Substitutions in a nanobody against a Sphingomonadales histidine phosphatase family protein

The starting design is a 124-residue nanobody (VHH) modelled against a histidine phosphatase family protein from Sphingomonadales, possibly one domain of a longer chain.

Target: MTGFTLHLLRHGAPALTGRMLGRTDCAETAEGVAACLDQTEELDFARLVSSPLRRAAAAADAIARRGGMTVTLDPRWREIDFGDWDGLSSADVDGDALGRFWNDPDMHAPPGGERWSTLTTRIAAAIDDIHEDTLVVTHGGAMRATLAVLFGFGQAQLWAFDLPYASVLSLRIWPGTLRQAQIIGLWP

Starting design: DVQLVESGGGLVQPGGSLRLSCAASGRTSSDYAMGWFRQAPGKEREFIGAILLDFDTTYYAVSEKGRFTISRDNSKNTLYLQMNSLRPEDTAVYYCAAAKGVGPINTAKRYDYWGQGTLVTVSS

The predicted pose of the binder on its target:
């Protein structure tokens, strides 16, 4: 059974750092886009998919122009909806509430935001639509949700992965009735 | 059961403005997004932009950045496309579309309901 490669790129540094950015459409930086271009130069892929949020889509557009490709904009690859916490720093949020979220983001979703299970469900659906070598420009939460979907990792395992801006997480996927996957690279 | 009817097309001079409307009739209980597309003679249908109905968040094709604005009037179930600084290359039939399920927003295949289109001609 022939497998394919899924590369997940976290967007580069946005205009606002140190903030919980969900649906807030924070601008990209030139430096962030340049980092994404550098990190993807040696990657092979046939399709380019991106979250429509500008901090991701700007990097995807730059990568697409370099390769003469088009970008598929797929809202399923957006970051978790932080609800009332969107745009805030951790210092602006009640520390106990924030701790409960990090420990169990499904039980303790951000107020007005998205449960972890909602995120993993939409990410699972997005992965099911991928059938060839693909680069996805996305966000840290969506990348962790991908690991949860493919490997069944819980929060403790997910936080073992450092996913800085412009990092690439590369996965080999073998489709079929029981989908198989391997982590084949992590490039900070 | 969902019907989409575009209006507001016509002849406009280069540099001019035009506002298109898309009236939705019937119930759109499962709509995730509404979008605008256009098709120039001899070309494939091109994505202009979309609005996600869960948060009224708008996304645009990069090529249309800053000239076109999508908005909607929830009370009238109407989607609008405001087009400014029009150019002869904007001449096309403009289509309104609605998507029931979550998925790619700039791919015409994802849209379940389509209007008949309204012609916009920008004379050179």
């Amino acid at each position: 059974m022939t497998g394919f490669t899924l590369h997940l790129l976290r967007h580069g540094a946005p205009a606002l750092t140190g903030r919980m950015l969900g649906r807030t459409d924070c601008a990209e930086t030139a430096e962030g886009v340049a980092a994404c271009l550098d990190q993807t130069e040696e990657l092979d892929f046939a399709r380019l998919v991106s979250s429509p949020l500008r901090r991701a889509a700007a990097a995807a557009d730059a990568i697409a122009r370099r390769g003469g490709m088009t970008v598929t904009l797929d809202p399923r690859w957006r970051e978790i909806d932080f609800g009332d916490w969107d745009g805030l720093s951790s210092a602006d949020v009640d520390g106990d509430a924030l701790g409960r979220f990090w420990n169990d983001p499904d039980m303790h979703a951000p107020p007005g935001g998205e449960r972890w299970s909602t995120l993993t469900t939409r990410i699972a659906a997005a992965i099911d639509d991928i059938h060839e070598d693909t680069l996805v420009v996305t966000h840290g939460g969506a990348m962790r949700a991908t690991l949860a979907v493919l490997f069944g990792f819980g929060q403790a395992q997910l936080w073992a992965f450092d996913l800085p801006y412009a990092s690439v997480l590369s996965l080999r996927i073998w489709p079929g009735t029981l989908r198989q996957a391997q982590i084949i690279g992590l490039w900070p | 059961d969902v019907q989409l009817v575009e209006s507001g097309g016509g002849l406009v001079q280069p540099g001019g403005s035009l506002r298109l409307s898309c009236a939705a009739s019937g119930r759109t209980s499962s709509d995730y997004a509404m979008g605008w597309f256009r098709q120039a003679p001899g070309k494939e249908r091109e994505f202009i932009g979309a609005i996600l109905l869960d948060f009224d968040t708008t996304y645009y094709a990069v090529s249309e950045k800053g000239r076109f604005t999508i908005s909607r009037d929830n009370s009238k179930n109407t989607l609008y496309l405001q087009m400014n600084s029009l150019r002869p290359e904007d001449t096309a039939v403009y289509y309104c579309a609605a998507a029931k399920g979550v998925g790619p927003i700039n791919t015409a295949k994802r849209y379940d309901y389509w209007g008949q289109g309204t012609l916009v001609t920008v004379s050179s």

All structures here are computed, and every call on binding is a prediction from a modelled interface, not a measurement. Numbering runs sequentially along each chain and follows no antibody scheme.

The binder's CDR3 lies along a target strand, T72 to D74. Binder I105 and N106 hydrogen bond to the target backbone in this region, with P104 alongside and V102 against target R76. Binder Y32 (CDR1) and L52 (CDR2) meet target P75, Y59 (CDR2) rests on target P52 and L53, and framework V62 touches target D61. Binder K65 and R110 sit near like charges, target R54 and R76 respectively. Each trial makes one substitution in the parent, meaning the best design so far.

1. T107→S removes a methyl group from a CDR3 threonine that only grazes target T72. The predicted affinity of the variant, set against the parent, comes out far behind. It has no reliable bound position, which so faint a contact does not explain. The branched threonine may help shape the loop, and it stays.

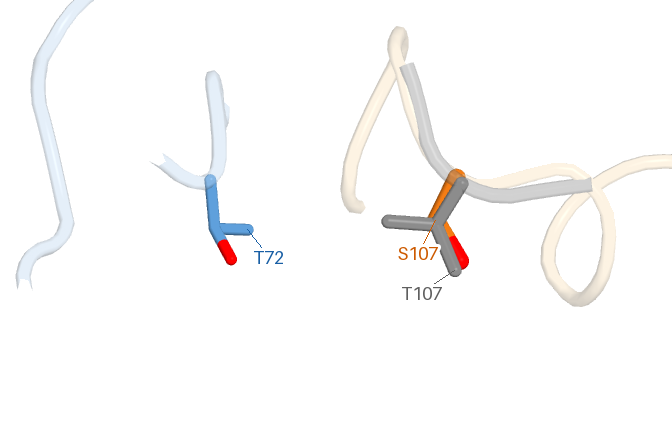
T107→S overlaid on the parent's pose near target T72, with the old side chain gray, the new one orange and target residues blue. Only one of the repeated predictions is pictured each time, with dashes for its possible hydrogen bonds; the description keeps to bonds found in a majority of the models.

2. P104→V replaces the CDR3 proline lying against target T72 and D74. It makes predicted binding stronger, and the variant becomes the parent. Valine touches the same two residues, while binder Y59 gains a hydrogen bond to target R78 and binder V62 reaches target A57. The benefit may therefore come from a small shift in how the whole nanobody sits.

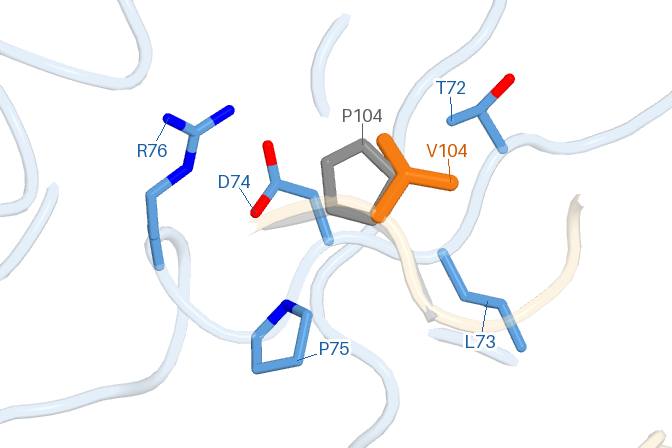
P104→V with target T72 through R76.

3. V104→K puts a long, positive side chain in place of the valine on target T72 and D74. It leaves the modelled hold on the target far looser than the parent's. No dependable pose emerges, despite the prospect of pairing with D74. The position probably suits a compact, nonpolar residue.

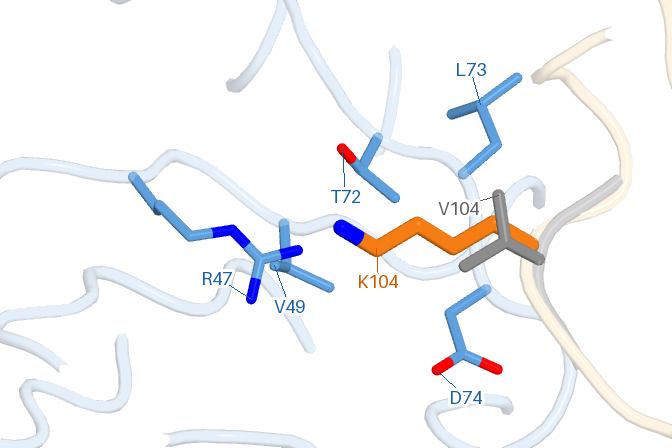
V104→K overlaid on the parent's pose, with target R47, V49 and T72 through D74.

4. G103→K adds a lysine where a CDR3 glycine skims target D74, P75 and R76. The variant's computed affinity falls far behind the parent's. Lysine also only skims those residues, and binder V62 loses contact with target A57. A positive charge near R76 may be unwelcome, though the contacts hardly account for so large a drop.

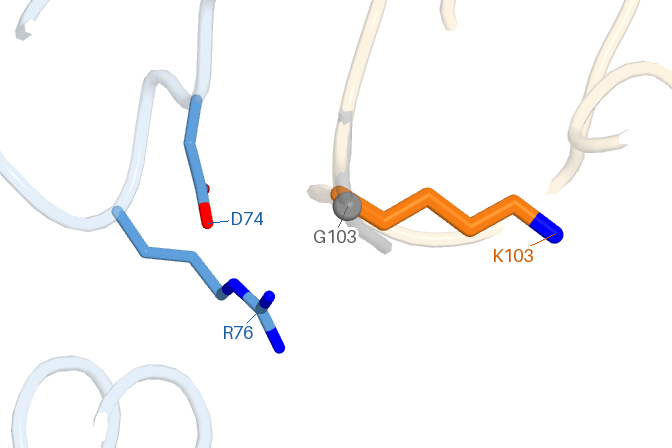
G103→K with target D74 and R76.

5. N106→V replaces the CDR3 asparagine that hydrogen bonds to the backbone of target V71 and L73 and sits against T72 and L73. It makes predicted binding much weaker, and the variant cannot be placed with confidence. Valine's side chain cannot form hydrogen bonds, so the likely cost is an anchor on the strand.

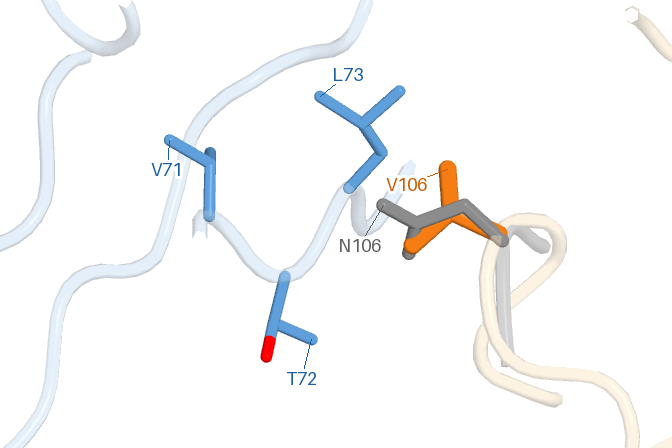
N106→V overlaid on the parent's pose, with target V71, T72 and L73.

6. F55→D puts an acid in CDR2, where phenylalanine makes only glancing contact with target R23 and D81. It leaves the predicted hold tighter than the parent's. Aspartate forms salt bridges with target R23 and R78, both in loops, so a ring that offers little apparently gives way to a charge that complements this patch. The parent now carries D55 and V104.

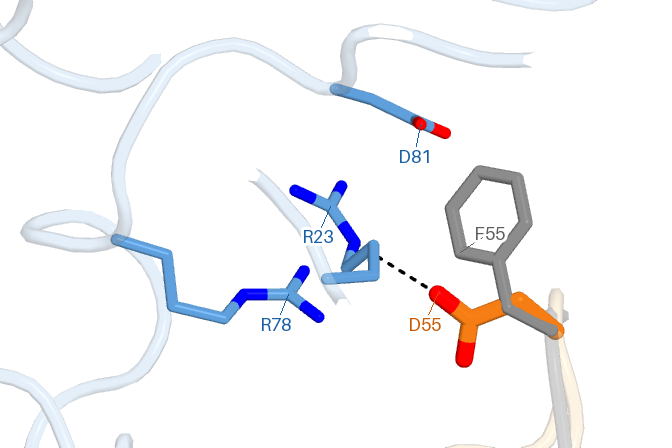
F55→D with target R23, R78 and D81.

7. L52→G removes the CDR2 side chain that rests on target P75. In predicted affinity, the variant comes out far behind the parent, and its placement is uncertain. Glycine probably leaves a gap where two nonpolar surfaces meet, and it may also loosen the loop.

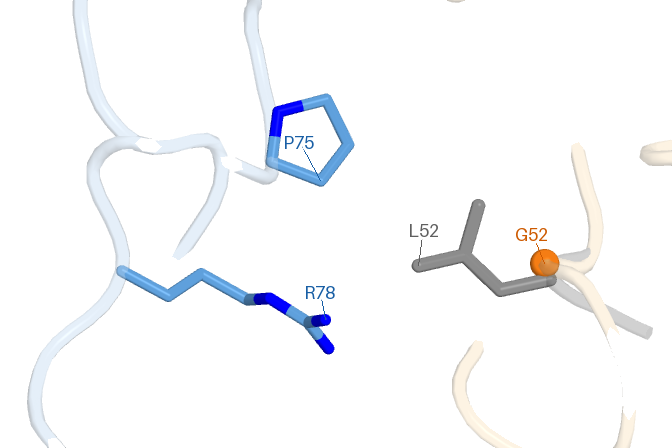
L52→G overlaid on the parent's pose, with target P75 and R78.

8. G103→Q tries a neutral, polar side chain at the glycine that skims target D74 through R76. It makes expected binding about the same, and the parent keeps glycine. Glutamine settles against target R76, but binder V102 loses its own contact there, which looks like an even trade.

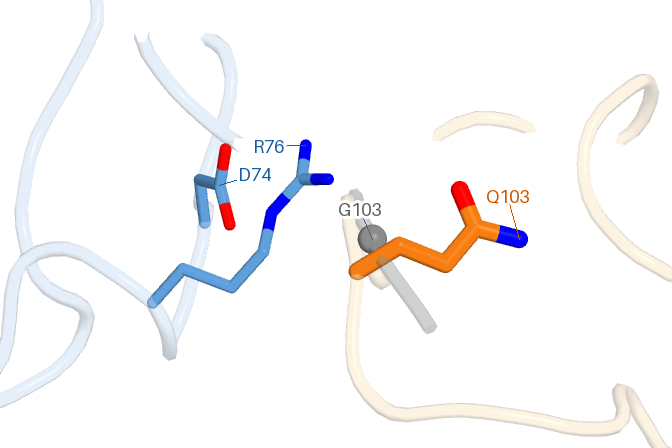
G103→Q with target D74 and R76.

9. L52→F exchanges the leucine on target P75 for an aromatic residue. It leaves the computed hold far looser than the parent's, with no trustworthy pose. Since glycine also fares badly, the likely requirement is a nonpolar side chain of about leucine's size and shape.

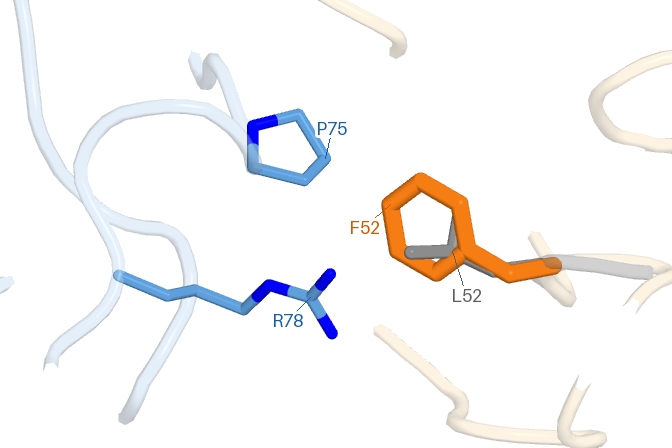
L52→F overlaid on the parent's pose, with target P75 and R78.

10. G103→D places an acid at the glycine lightly touching target D74 through R76. The variant's predicted affinity, set against the parent, comes out behind. Aspartate contacts target R76 but lies near the like charge of target D129. Binder V102 also loses target R76, and binder V104 loses target D74. Glutamine gives up the V102 contact without penalty, so repulsion or the lost D74 contact is the likelier cause.

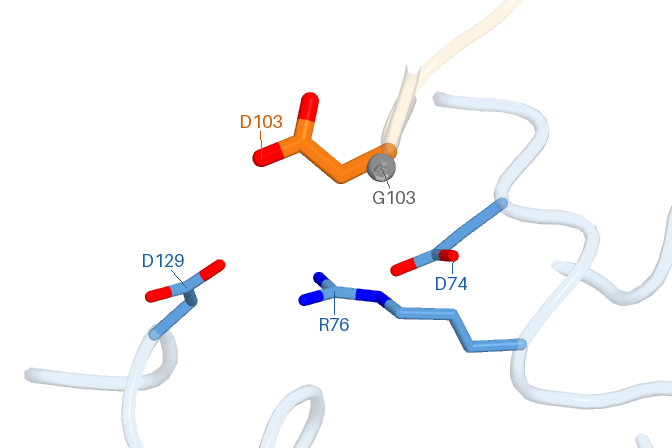
G103→D with target D74, R76 and D129.

11. N106→M puts a flexible, nonpolar chain in place of the asparagine bonded to the backbone of target V71 and L73. It makes modelled binding much weaker, and no convincing bound arrangement results. Methionine and valine differ in shape but both lack the side-chain amide, which points to hydrogen bonding as the need here.

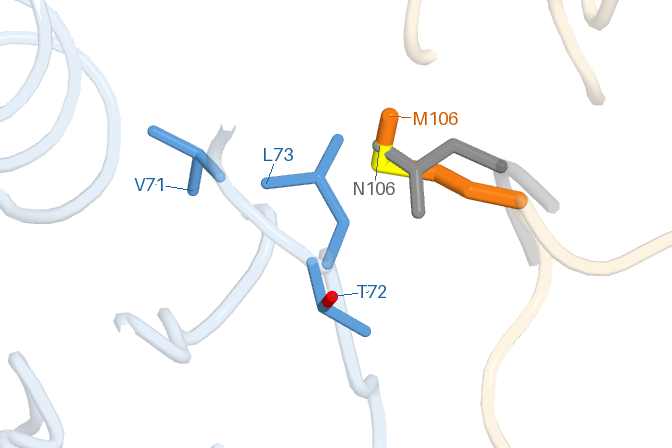
N106→M with target V71, T72 and L73.

12. Y59→R replaces the CDR2 tyrosine that covers target P52 and L53 and hydrogen bonds to target R78. It leaves the predicted hold far looser than the parent's, and the pose is unresolved. Arginine presumably sacrifices the ring's packing while bringing a positive charge toward R78.

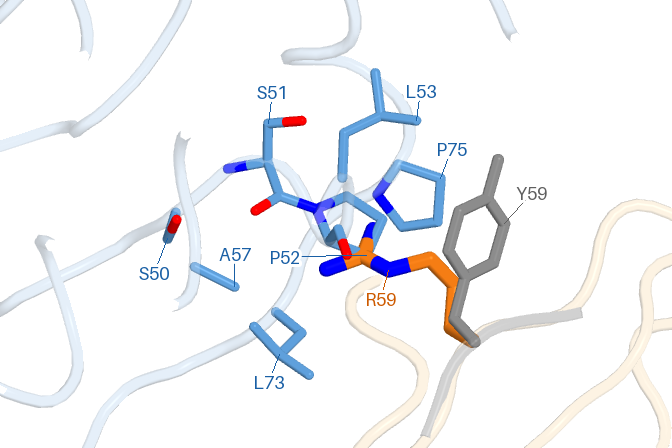
Y59→R overlaid on the parent's pose, with target residues including P52, L53 and A57.

13. N106→V comes up again, now in the parent carrying D55, and removes the same amide bonded to target V71 and L73. The variant's expected affinity comes out far behind, again without a reliable pose. The CDR2 salt bridges apparently cannot make up for losing this asparagine.

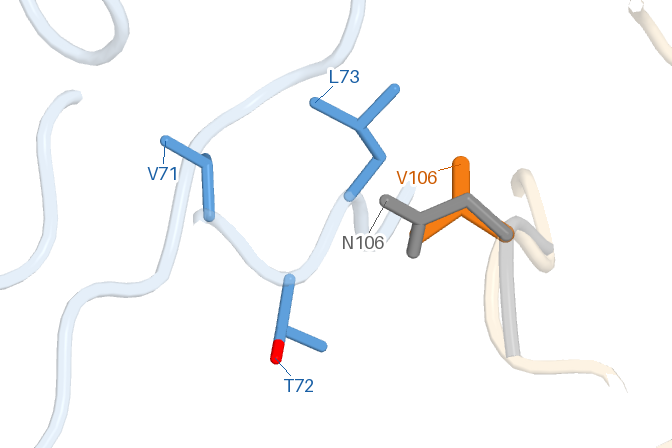
N106→V overlaid on the parent's pose, beside target V71 through L73.

14. V104→P restores the starting proline where valine lies against target T72 and D74. It makes predicted binding stronger, and the variant becomes the parent. Proline touches the same residues, so the contacts do not explain this reversal of trial 2. The background differs only by D55. One possibility is that, once the salt bridges help seat the binder, a stiffer CDR3 is worth more than any adjustment valine allows.

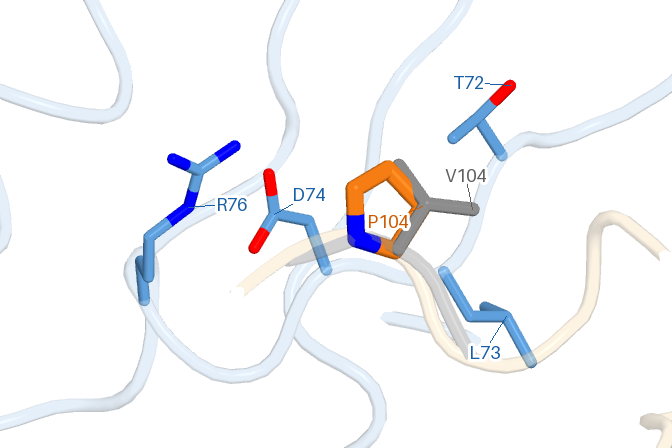
V104→P with target T72, L73, D74 and R76.

15. R110→K shortens the CDR3 side chain near target R76 while keeping its positive charge. It leaves the modelled hold about as it was, and the parent keeps arginine. Lysine makes no lasting contact with the target, which suggests that the close approach of the two arginines costs little.

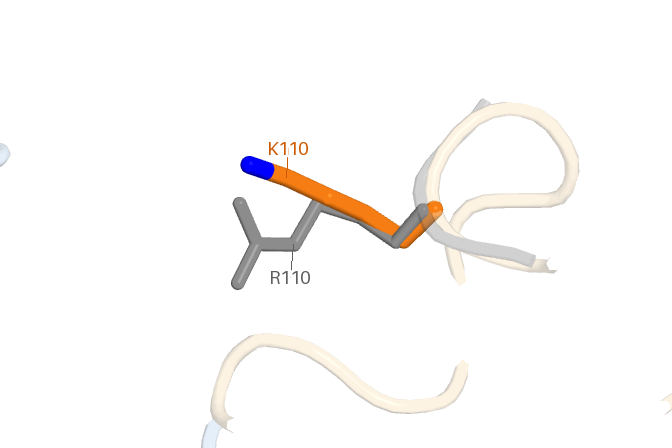
R110→K, with no target residue near enough to draw.

16. A99→E adds bulk and negative charge at a CDR3 alanine that has no persistent target contact. The variant's predicted affinity comes out behind the parent's, so alanine stays. Glutamate does not engage the target either, but binder V102 moves from target R76 to P75, and binder R110 gains a salt bridge with target D129. The loop seems to rearrange at a cost that the new bridge does not repay.

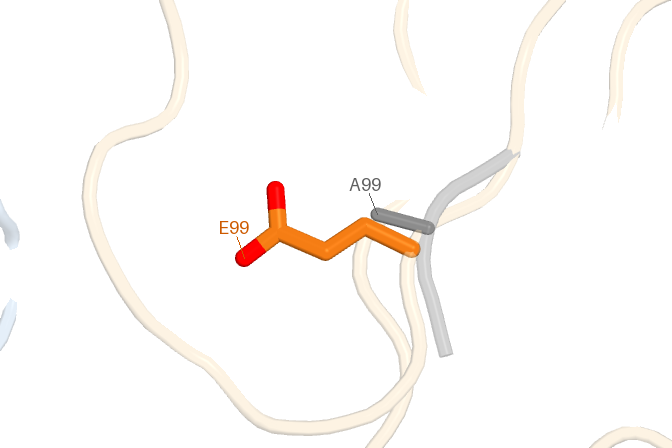
A99→E, with no target residue near enough to draw.

The best design overall is the one from trial 14: DVQLVESGGGLVQPGGSLRLSCAASGRTSSDYAMGWFRQAPGKEREFIGAILLDDDTTYYAVSEKGRFTISRDNSKNTLYLQMNSLRPEDTAVYYCAAAKGVGPINTAKRYDYWGQGTLVTVSS

With proline back at 104, it differs from the start only by F55→D. Its predicted binding is far stronger than the starting design's, so that gain belongs to this one substitution.

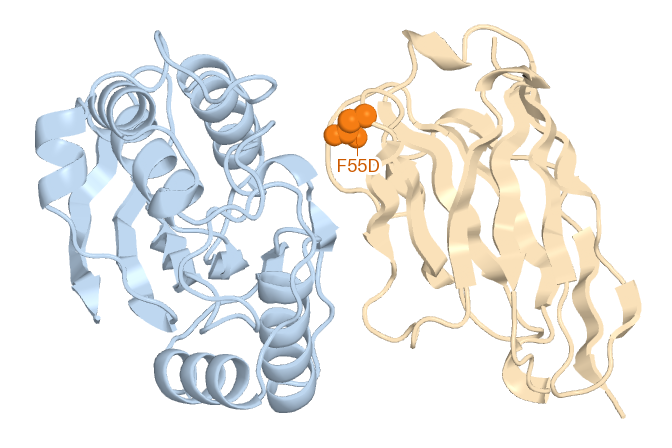
The final complex, with the target pale blue, the binder pale orange and the F55→D side chain as orange spheres.

For this target, the predictions favor a binder that follows the T72 to D74 strand with CDR3 and meets R23 and R78 with an acid, aspartate at binder position 55. Along the strand, they favor asparagine at 106 for its hydrogen bonds to the target backbone and a compact, nonpolar residue at 104, preferably proline when D55 is present. Binder I105 pairs its backbone with target L73, though no trial tests it. In CDR2, they favor leucine at 52 against target P75, and tyrosine at 59 against target P52, L53 and R78.

In the binder, the predictions disfavor nonpolar replacements at 106, glycine or phenylalanine at 52, positive side chains at 59 and 104, and either charge at 103. Glutamine at 103 and lysine at 110 are tolerated without gain. They also favor keeping T107 and A99, which have little or no target contact but may support the shape of CDR3.